Mutational analysis of a nanobody designed against a general stress protein

The target is a general stress protein from Bacillaceae.

Target sequence: MSEKVMEIQLMDEWKELLTSHTPTLVLKHSTTCPISAEAYNQFIAYVNDQDNDEIKFALVKVIEQRPISNQIAEDLNLKHESPQCILVKDQQVIWSATHWAVTKEAITEQI

Starting nanobody, numbered sequentially rather than by an antibody scheme: QVQLVESGGGSVQAGGSLRLSCVASGDTSNIVSIGWFRQAPGKEREGVAALMIRKGETYYADSVKGRFTVSLDNAKNTVYLQMNSLKPEDTALYYCAAEVEVGSTPLYSEYEHYWGQGTQVTVSA

Predicted complex (target, then binder):
């Protein structure tokens, strides 16, 4: 996992990202799903191709951190999917994609 | 329950073409996507191309963009992978996989994945 990506493992970490003034790109990742493995590769490829400090990058493992994953869906009013990539700004969902639509190209079009 | 059968693999020289077929049968009404994966000896399995059935959207790995095309024949429940301008690095066992929605609540959806047995593609220099 890239050094630029924070793995969310505590609820306070999610709440801090949610209230941050910096936009955050969050990946909901399932370690047992082959589609999520491809989405992870696409997400990491995006993160590694840029040198932009204006976006935070985070990942949550949806099975290992189920309570946090559920809280993300509740806080953003966005139905849970996995994989799911979410651009969050000012506590609002700016963009999201799920499953095969989570690609480096799609993220690039939004950021 | 969904069954998937791949066909169309074989040997071809570099620059050649092959078309793979993935025929779906069984309870196919809840398939949300059909994708192609491949695995070469000594490498991790990787996603190649996919079709999101309801949206009609497609996915292509960067290594195959412009060379491979995924398509659907709805009447035959068949997804095709047209592979053009083949390269030796495309040599792999190719699998199709179906993503099936098996449950949905207001909070989440549940999915199961079904796999074919694979079809070998060999591209010689």
């Amino acid at each position: 996992m890239s050094e630029k990506v924070m793995e969310i493992q505590l609820m306070d970490e999610w709440k801090e990202l949610l209230t941050s003034h910096t936009p955050t790109l969050v990946l909901k990742h399932s370690t047992t799903c082959p589609i999520s493995a491809e989405a992870y590769n696409q997400f990491i490829a995006y993160v590694n191709d840029q040198d932009n400090d204006e976006i935070k990058f985070a990942l949550v493992k949806v099975i290992e951190q189920r309570p946090i994953s559920n809280q993300i869906a509740e806080d953003l009013n966005l139905k849970h999917e996995s994989p799911q990539c979410i651009l969050v700004k000012d506590q609002q969902v700016i963009w999201s994609a799920t499953h095969w639509a989570v690609t480096k190209e799609a993220i690039t079009e939004q950021i | 329950q969904v069954q998937l059968v791949e066909s169309g693999g074989g040997s071809v020289q570099a620059g050649g073409s092959l078309r793979l077929s993935c025929v779906a049968s069984g309870d196919t009404s809840n398939i949300v996507s059909i994708g192609w994966f491949r695995q070469a000896p000594g490498k991790e399995r990787e996603g190649v191309a996919a079709l999101m059935i309801r949206k009609g959207e497609t996915y292509y790995a960067d290594s195959v963009k412009g060379r491979f095309t995924v398509s659907l024949d709805n009447a035959k429940n068949t997804v095709y992978l047209q592979m053009n301008s083949l390269k030796p690095e495309d040599t792999a066992l190719y699998y199709c996989a179906a993503e099936v929605e098996v449950g949905s609540t207001p909070l989440y959806s549940e999915y199961e994945h079904y796999w074919g047995q694979g079809t070998q593609v060999t591209v010689s220099a």

All structures and effects on binding described here are computed, and none has been measured experimentally.

1. In terms of predicted binding, Met52Ile is a step backward from the starting design, which remains the incumbent. Both side chains at this CDR2 position rest against Trp100 of the target, so the contacts alone do not explain the loss. Isoleucine, branched close to the backbone, may adapt less easily to the indole ring than flexible methionine.

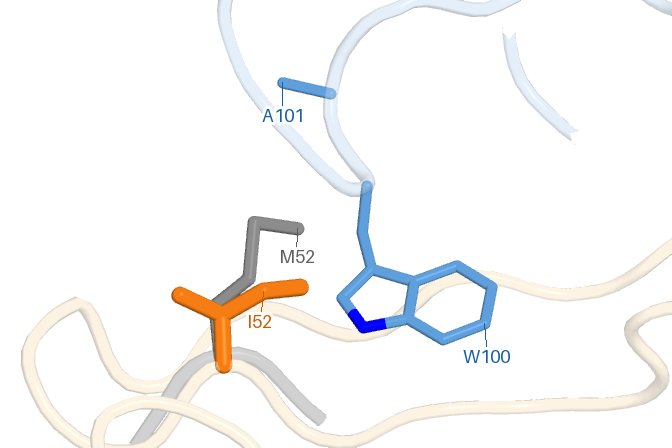
Met52Ile beside target Trp100 and Ala101, with the old side chain in gray, the new one in orange and target residues in blue. Here and below, any dashes link polar atoms that lie close in one sampled model; the discussion ignores those that don't recur across predictions.

2. If Tyr59Glu, Glu99Pro, Leu107Ile and Tyr108His are tested together, they should come out far behind the incumbent. The variant cannot be placed reliably on the target. In the incumbent, Tyr59 of CDR2 hydrogen-bonds to target Glu38 and Gln42, while in CDR3 Glu99 bonds to target His99, and Leu107 and Tyr108 engage target His80. A carboxylate near Glu38 could be repelled and proline could distort the loop, but no single mutation can be blamed.

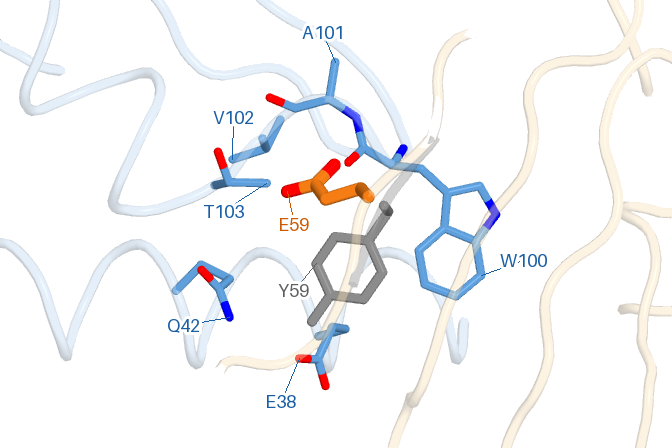
Tyr59Glu, superimposed on the earlier design's pose, with target Glu38, Gln42, Trp100 and Thr103.

3. The modelled grip of the Ala50Met variant on the target loosens sharply. Ala50 in CDR2 sets its methyl group against target Trp100, and with methionine no dependable binding arrangement emerges. The space beside the ring is probably too shallow for a long side chain.

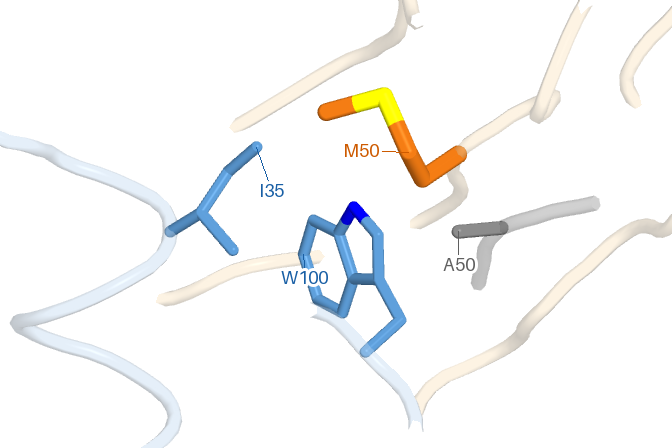
Ala50Met with target Ile35 and Trp100.

4. According to the structural model, combining Ser104Thr, Tyr108Phe, Ser109Asp and His113Leu in CDR3 leaves binding essentially unaffected. Position 104 gives up its hydrogen bond to target Lys79, while position 109 exchanges its own for a salt bridge, at the price of nearing the like-charged target Glu81. Phe108 still lies against target His80, and Leu113 settles on target Pro34, which histidine only grazes. Gains and losses may cancel, and the set is not kept.

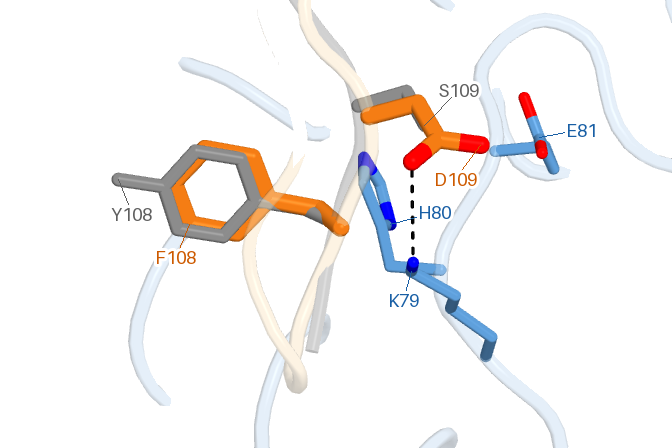
Ser109Asp and Tyr108Phe with target Lys79, His80 and Glu81.

5. The interface formed with Ala50Thr is predicted to be far worse than the incumbent's. Threonine is only modestly larger than alanine, yet it too yields no credible complex. Together with round 3, this suggests that target Trp100 leaves very little room at binder position 50.

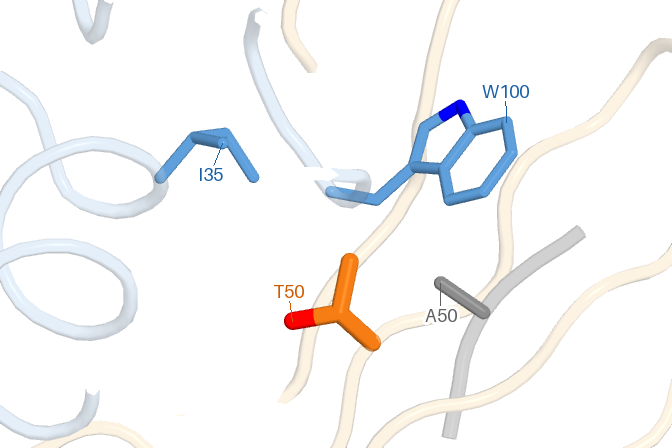
Ala50Thr with target Ile35 and Trp100.

6. For the Gly35Leu variant, the computed strength of binding shrinks greatly. Gly35 in CDR1 only brushes target Trp100, and leucine leaves the nanobody without a well-defined position on the target. The absence of a side chain may be exactly what lets the indole fit, so a residue with little contact can still matter.

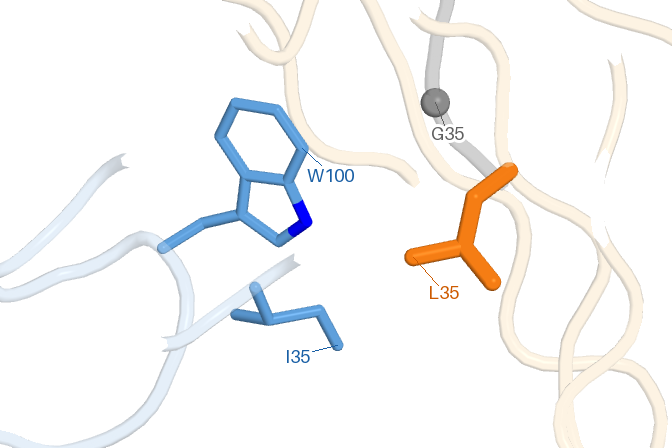
Binder mutation Gly35Leu with target Ile35 and Trp100.

7. In terms of expected binding, Tyr59Ala is a large step backward. Besides donating or accepting hydrogen bonds, the tyrosine lies against target Glu38, Trp100 and Thr103. Alanine removes both ring and hydroxyl, and no trustworthy complex results, plausibly because this one residue links a target helix to the loop carrying Trp100.

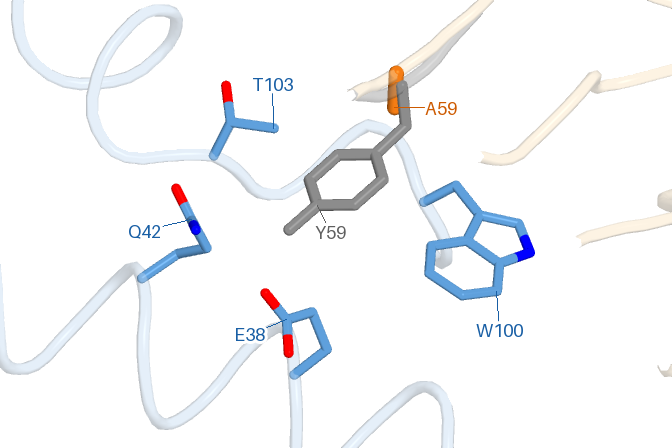
Tyr59Ala, superimposed on the earlier design's pose, with target Glu38, Gln42, Trp100 and Thr103.

8. If Met52Asp, Glu57Ile, Pro106Asp and Leu107Arg are tested together, they should come out ahead, and this variant becomes the incumbent. In CDR2, Ile57 meets target Ala101 where glutamate has no lasting contact, and Asp52 stays against target Trp100. In CDR3, position 106 remains marginal and Arg107 preserves the main-chain hydrogen bond to target His80. Elsewhere, binder Lys55 gains packing and a hydrogen bond with target Thr98, and binder His113 closes on target Ile35. The new nonpolar contact at 57 is a plausible contributor, although this round cannot apportion credit.

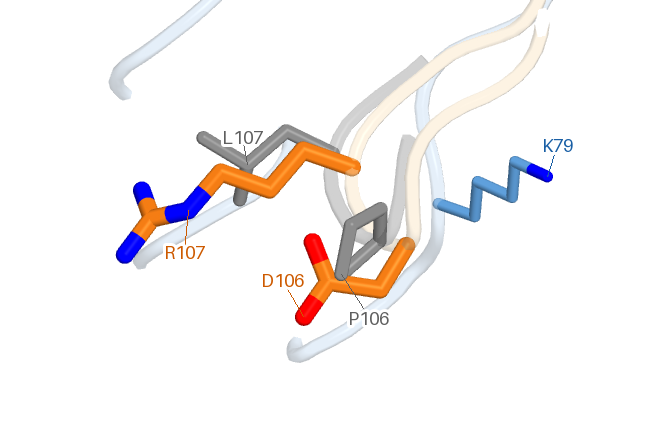
Leu107Arg and Pro106Asp with target Lys79.

9. The predicted grip of the Asp106Phe variant neither tightens nor loosens, and aspartate stays. Either residue at this CDR3 position only skims target Lys79. That a small acid and a large aromatic perform alike suggests that this side chain contributes little to the interface.

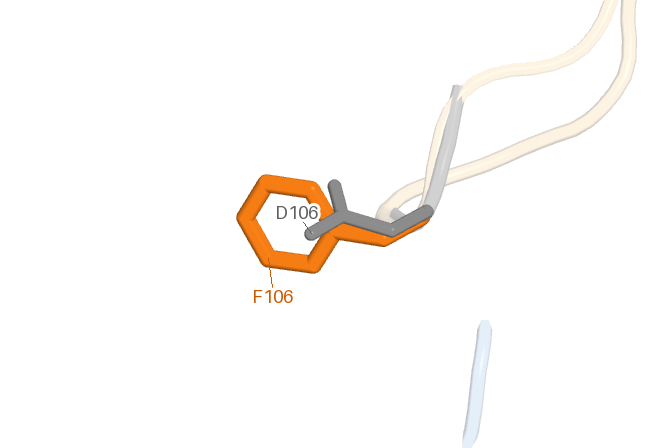
Asp106Phe, with no target residue near enough to be drawn.

10. According to the structural model, Ile57Glu greatly decreases binding. Restoring the original glutamate removes the contact with target Ala101, and in addition binder Asp52 parts from target Trp100 and binder Lys55 from target Thr98. The reversal shows that Ile57 matters in this background. It may seat the whole of CDR2, whereas glutamate offers little nonpolar surface and could repel the recently introduced Asp52.

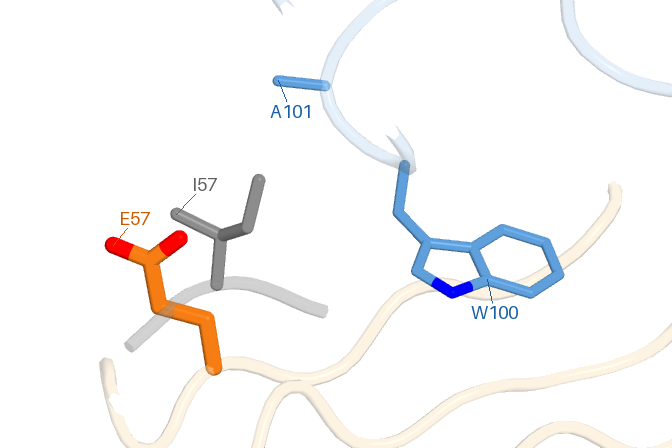
Ile57Glu with target Trp100 and Ala101.

11. With Tyr59Thr, the modelled interface is likely far poorer than the incumbent's, and no reliable bound arrangement is found. Threonine retains a hydroxyl, but presumably holds it too near the backbone to reach target Glu38 and Gln42, and it has no ring to lay against target Trp100.

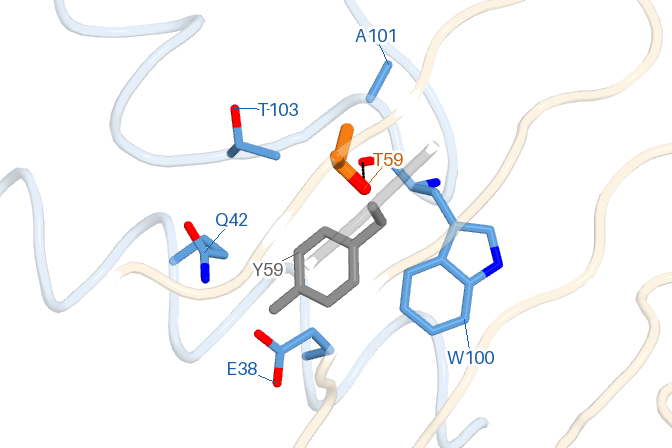
Tyr59Thr with target Glu38, Gln42, Trp100, Ala101 and Thr103.

12. For the His113Met variant, the predicted strength of binding grows, and the mutation joins the incumbent. Old and new residues at this CDR3 position both lean on Pro34 and Ile35 in a target helix, so no new partner accounts for the gain. A flexible, nonpolar methionine probably matches these hydrocarbon side chains better than a polar imidazole does.

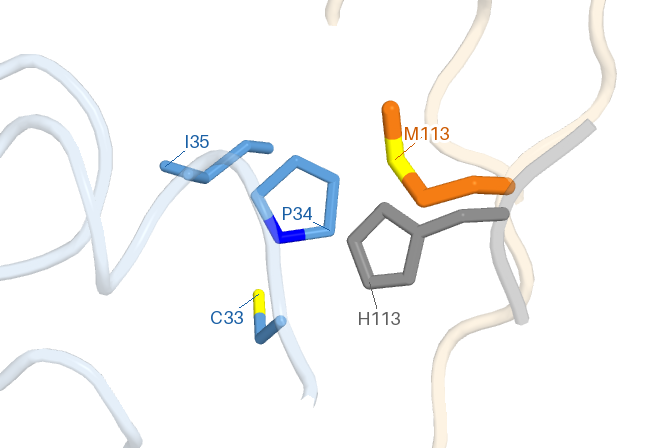
His113Met with target Cys33, Pro34 and Ile35.

13. In terms of computed binding, the combination of Asp52Lys, Tyr59Phe, Ser109Asp and Tyr111Arg is a major step backward. Its placement on the target is uncertain, so only the incumbent's contacts can guide interpretation. Phe59 lacks the hydroxyl for bonding to target Glu38, Arg111 replaces a CDR3 tyrosine that bonds to target Glu81 and rests on target His99, and Lys52 reverses a charge beside target Trp100. Asp109 appears in a neutral set in round 4, but the individual effects remain unresolved.

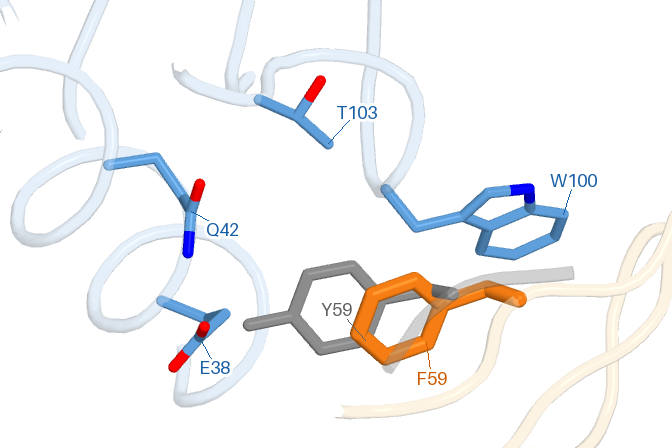
Tyr59Phe with target Glu38, Gln42, Trp100 and Thr103.

14. If Lys55Arg is tested, it is expected to come out ahead of the incumbent, and it is carried forward. Lysine at this CDR2 position bonds to and lies against target Thr98; arginine transfers both interactions to target His99 while keeping contact with target Ala101. Binder Asp52 also gains a hydrogen bond to the backbone of target Trp100. The flat guanidinium group, suited to both packing and hydrogen bonding, may draw CDR2 into a closer fit with this loop.

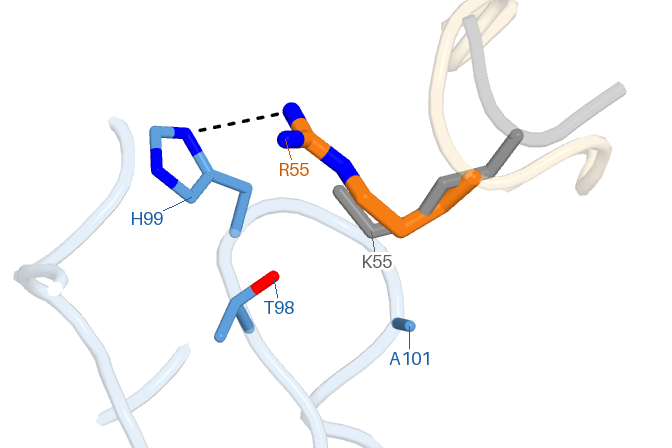
Lys55Arg with target Thr98, His99 and Ala101.

15. The grip of the Tyr59His variant is predicted to loosen. Histidine keeps a hydrogen bond to target Glu38 and contact with target Gln42 and Trp100, but no longer reaches target Thr103. The backbone of framework Gly47 also loses its bond to target Glu38. A smaller polar ring thus seems to reproduce only part of the tyrosine's role.

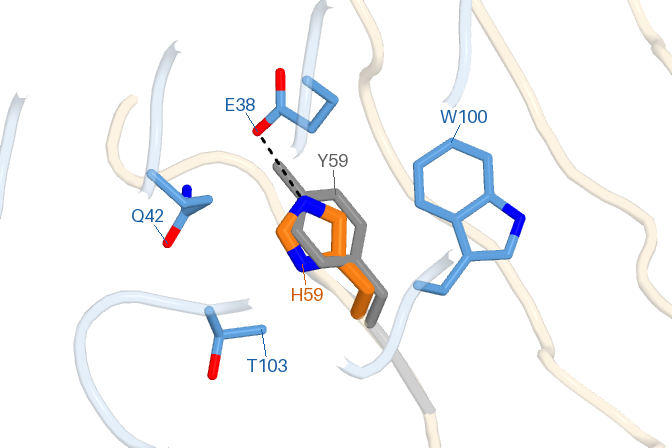
Tyr59His with target Glu38, Gln42, Trp100 and Thr103.

16. According to the structural model, Tyr108Phe leaves binding about where it is, and the incumbent stands. Both rings sit against target His80. Consistent with round 4, the hydroxyl at this CDR3 position appears dispensable, with the ring supplying the contact.

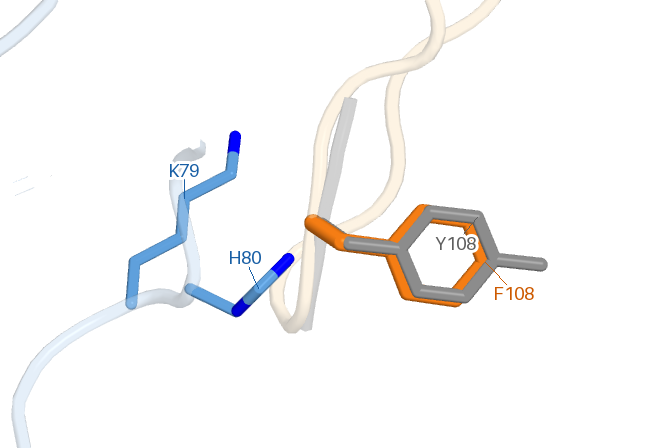
Tyr108Phe with target Lys79 and His80.

17. The predicted interface with Glu99Phe is likely worse than the incumbent's. Phenylalanine touches target Ile35 and His99 but cannot make the glutamate's hydrogen bond to that histidine. Binder Asp52 also loses its bond to the backbone of target Trp100, although binder Arg55 gains one to target Thr98. The added contacts apparently do not repay the lost polar ones.

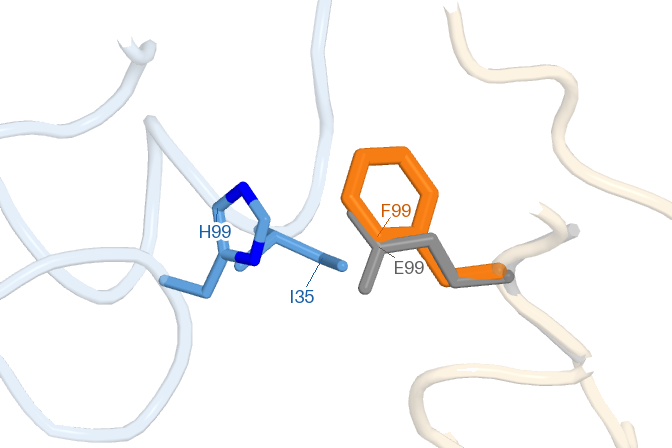
Binder mutation Glu99Phe with target Ile35 and His99.

18. For the Tyr59Val variant, the expected strength of binding shrinks. Valine retains contact with target Trp100 but loses target Glu38, Gln42 and Thr103. The penalty is milder than for alanine or threonine, perhaps because valine offers more nonpolar surface, or because the incumbent now has additional support from Arg55 and Met113.

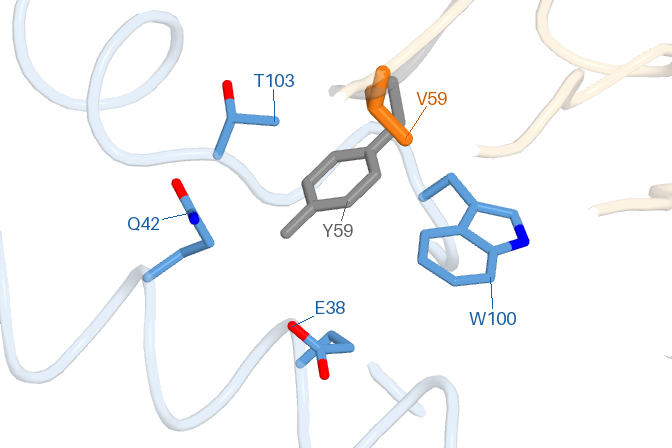
Tyr59Val with target Glu38, Gln42, Trp100 and Thr103.

The best design overall is the incumbent established in round 14, carrying Met52Asp, Lys55Arg, Glu57Ile, Pro106Asp, Leu107Arg and His113Met. It is predicted to bind far better than the starting nanobody, and its interface is modelled with confidence.

Final sequence: QVQLVESGGGSVQAGGSLRLSCVASGDTSNIVSIGWFRQAPGKEREGVAALDIRRGITYYADSVKGRFTVSLDNAKNTVYLQMNSLKPEDTALYYCAAEVEVGSTDRYSEYEMYWGQGTQVTVSA

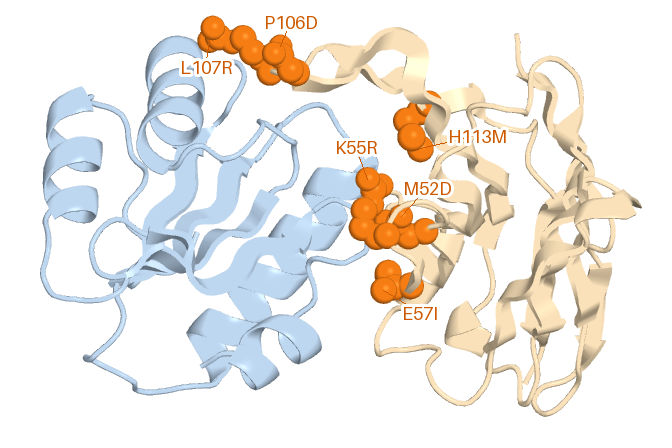
The final complex, with the target in pale blue, the binder in pale orange and side chains that differ from the start as orange spheres.

The predictions favor a binder built around target Trp100. Small binder residues, Gly35 and Ala50, appear to leave it room, Ser33 hydrogen-bonds to it, Phe37 lies against it and Asp52 bonds to its backbone. Alongside, the preferred residues are a nonpolar Ile57 against target Ala101 and Arg55 against target His99. Binder position 59 is best served by tyrosine, which spans target Glu38, Gln42, Trp100 and Thr103 and outperforms every replacement tried.

In CDR3, the predictions favor flexible, nonpolar Met113 over target Pro34 and Ile35, with Trp115 also on that proline, and a hydrogen-bonding Glu99 facing target His99. The target loop from Lys79 to Glu81 is held by hydrogen bonds from binder Ser104, Ser109, Tyr111 and the backbone at 105 and 107, and by a ring at 108 that can be tyrosine or phenylalanine. Position 106 appears permissive. The binder changes to avoid are added bulk at 35 or 50, glutamate at 57, a shorter side chain at 59, and trading the hydrogen bond at 99 for aromatic packing.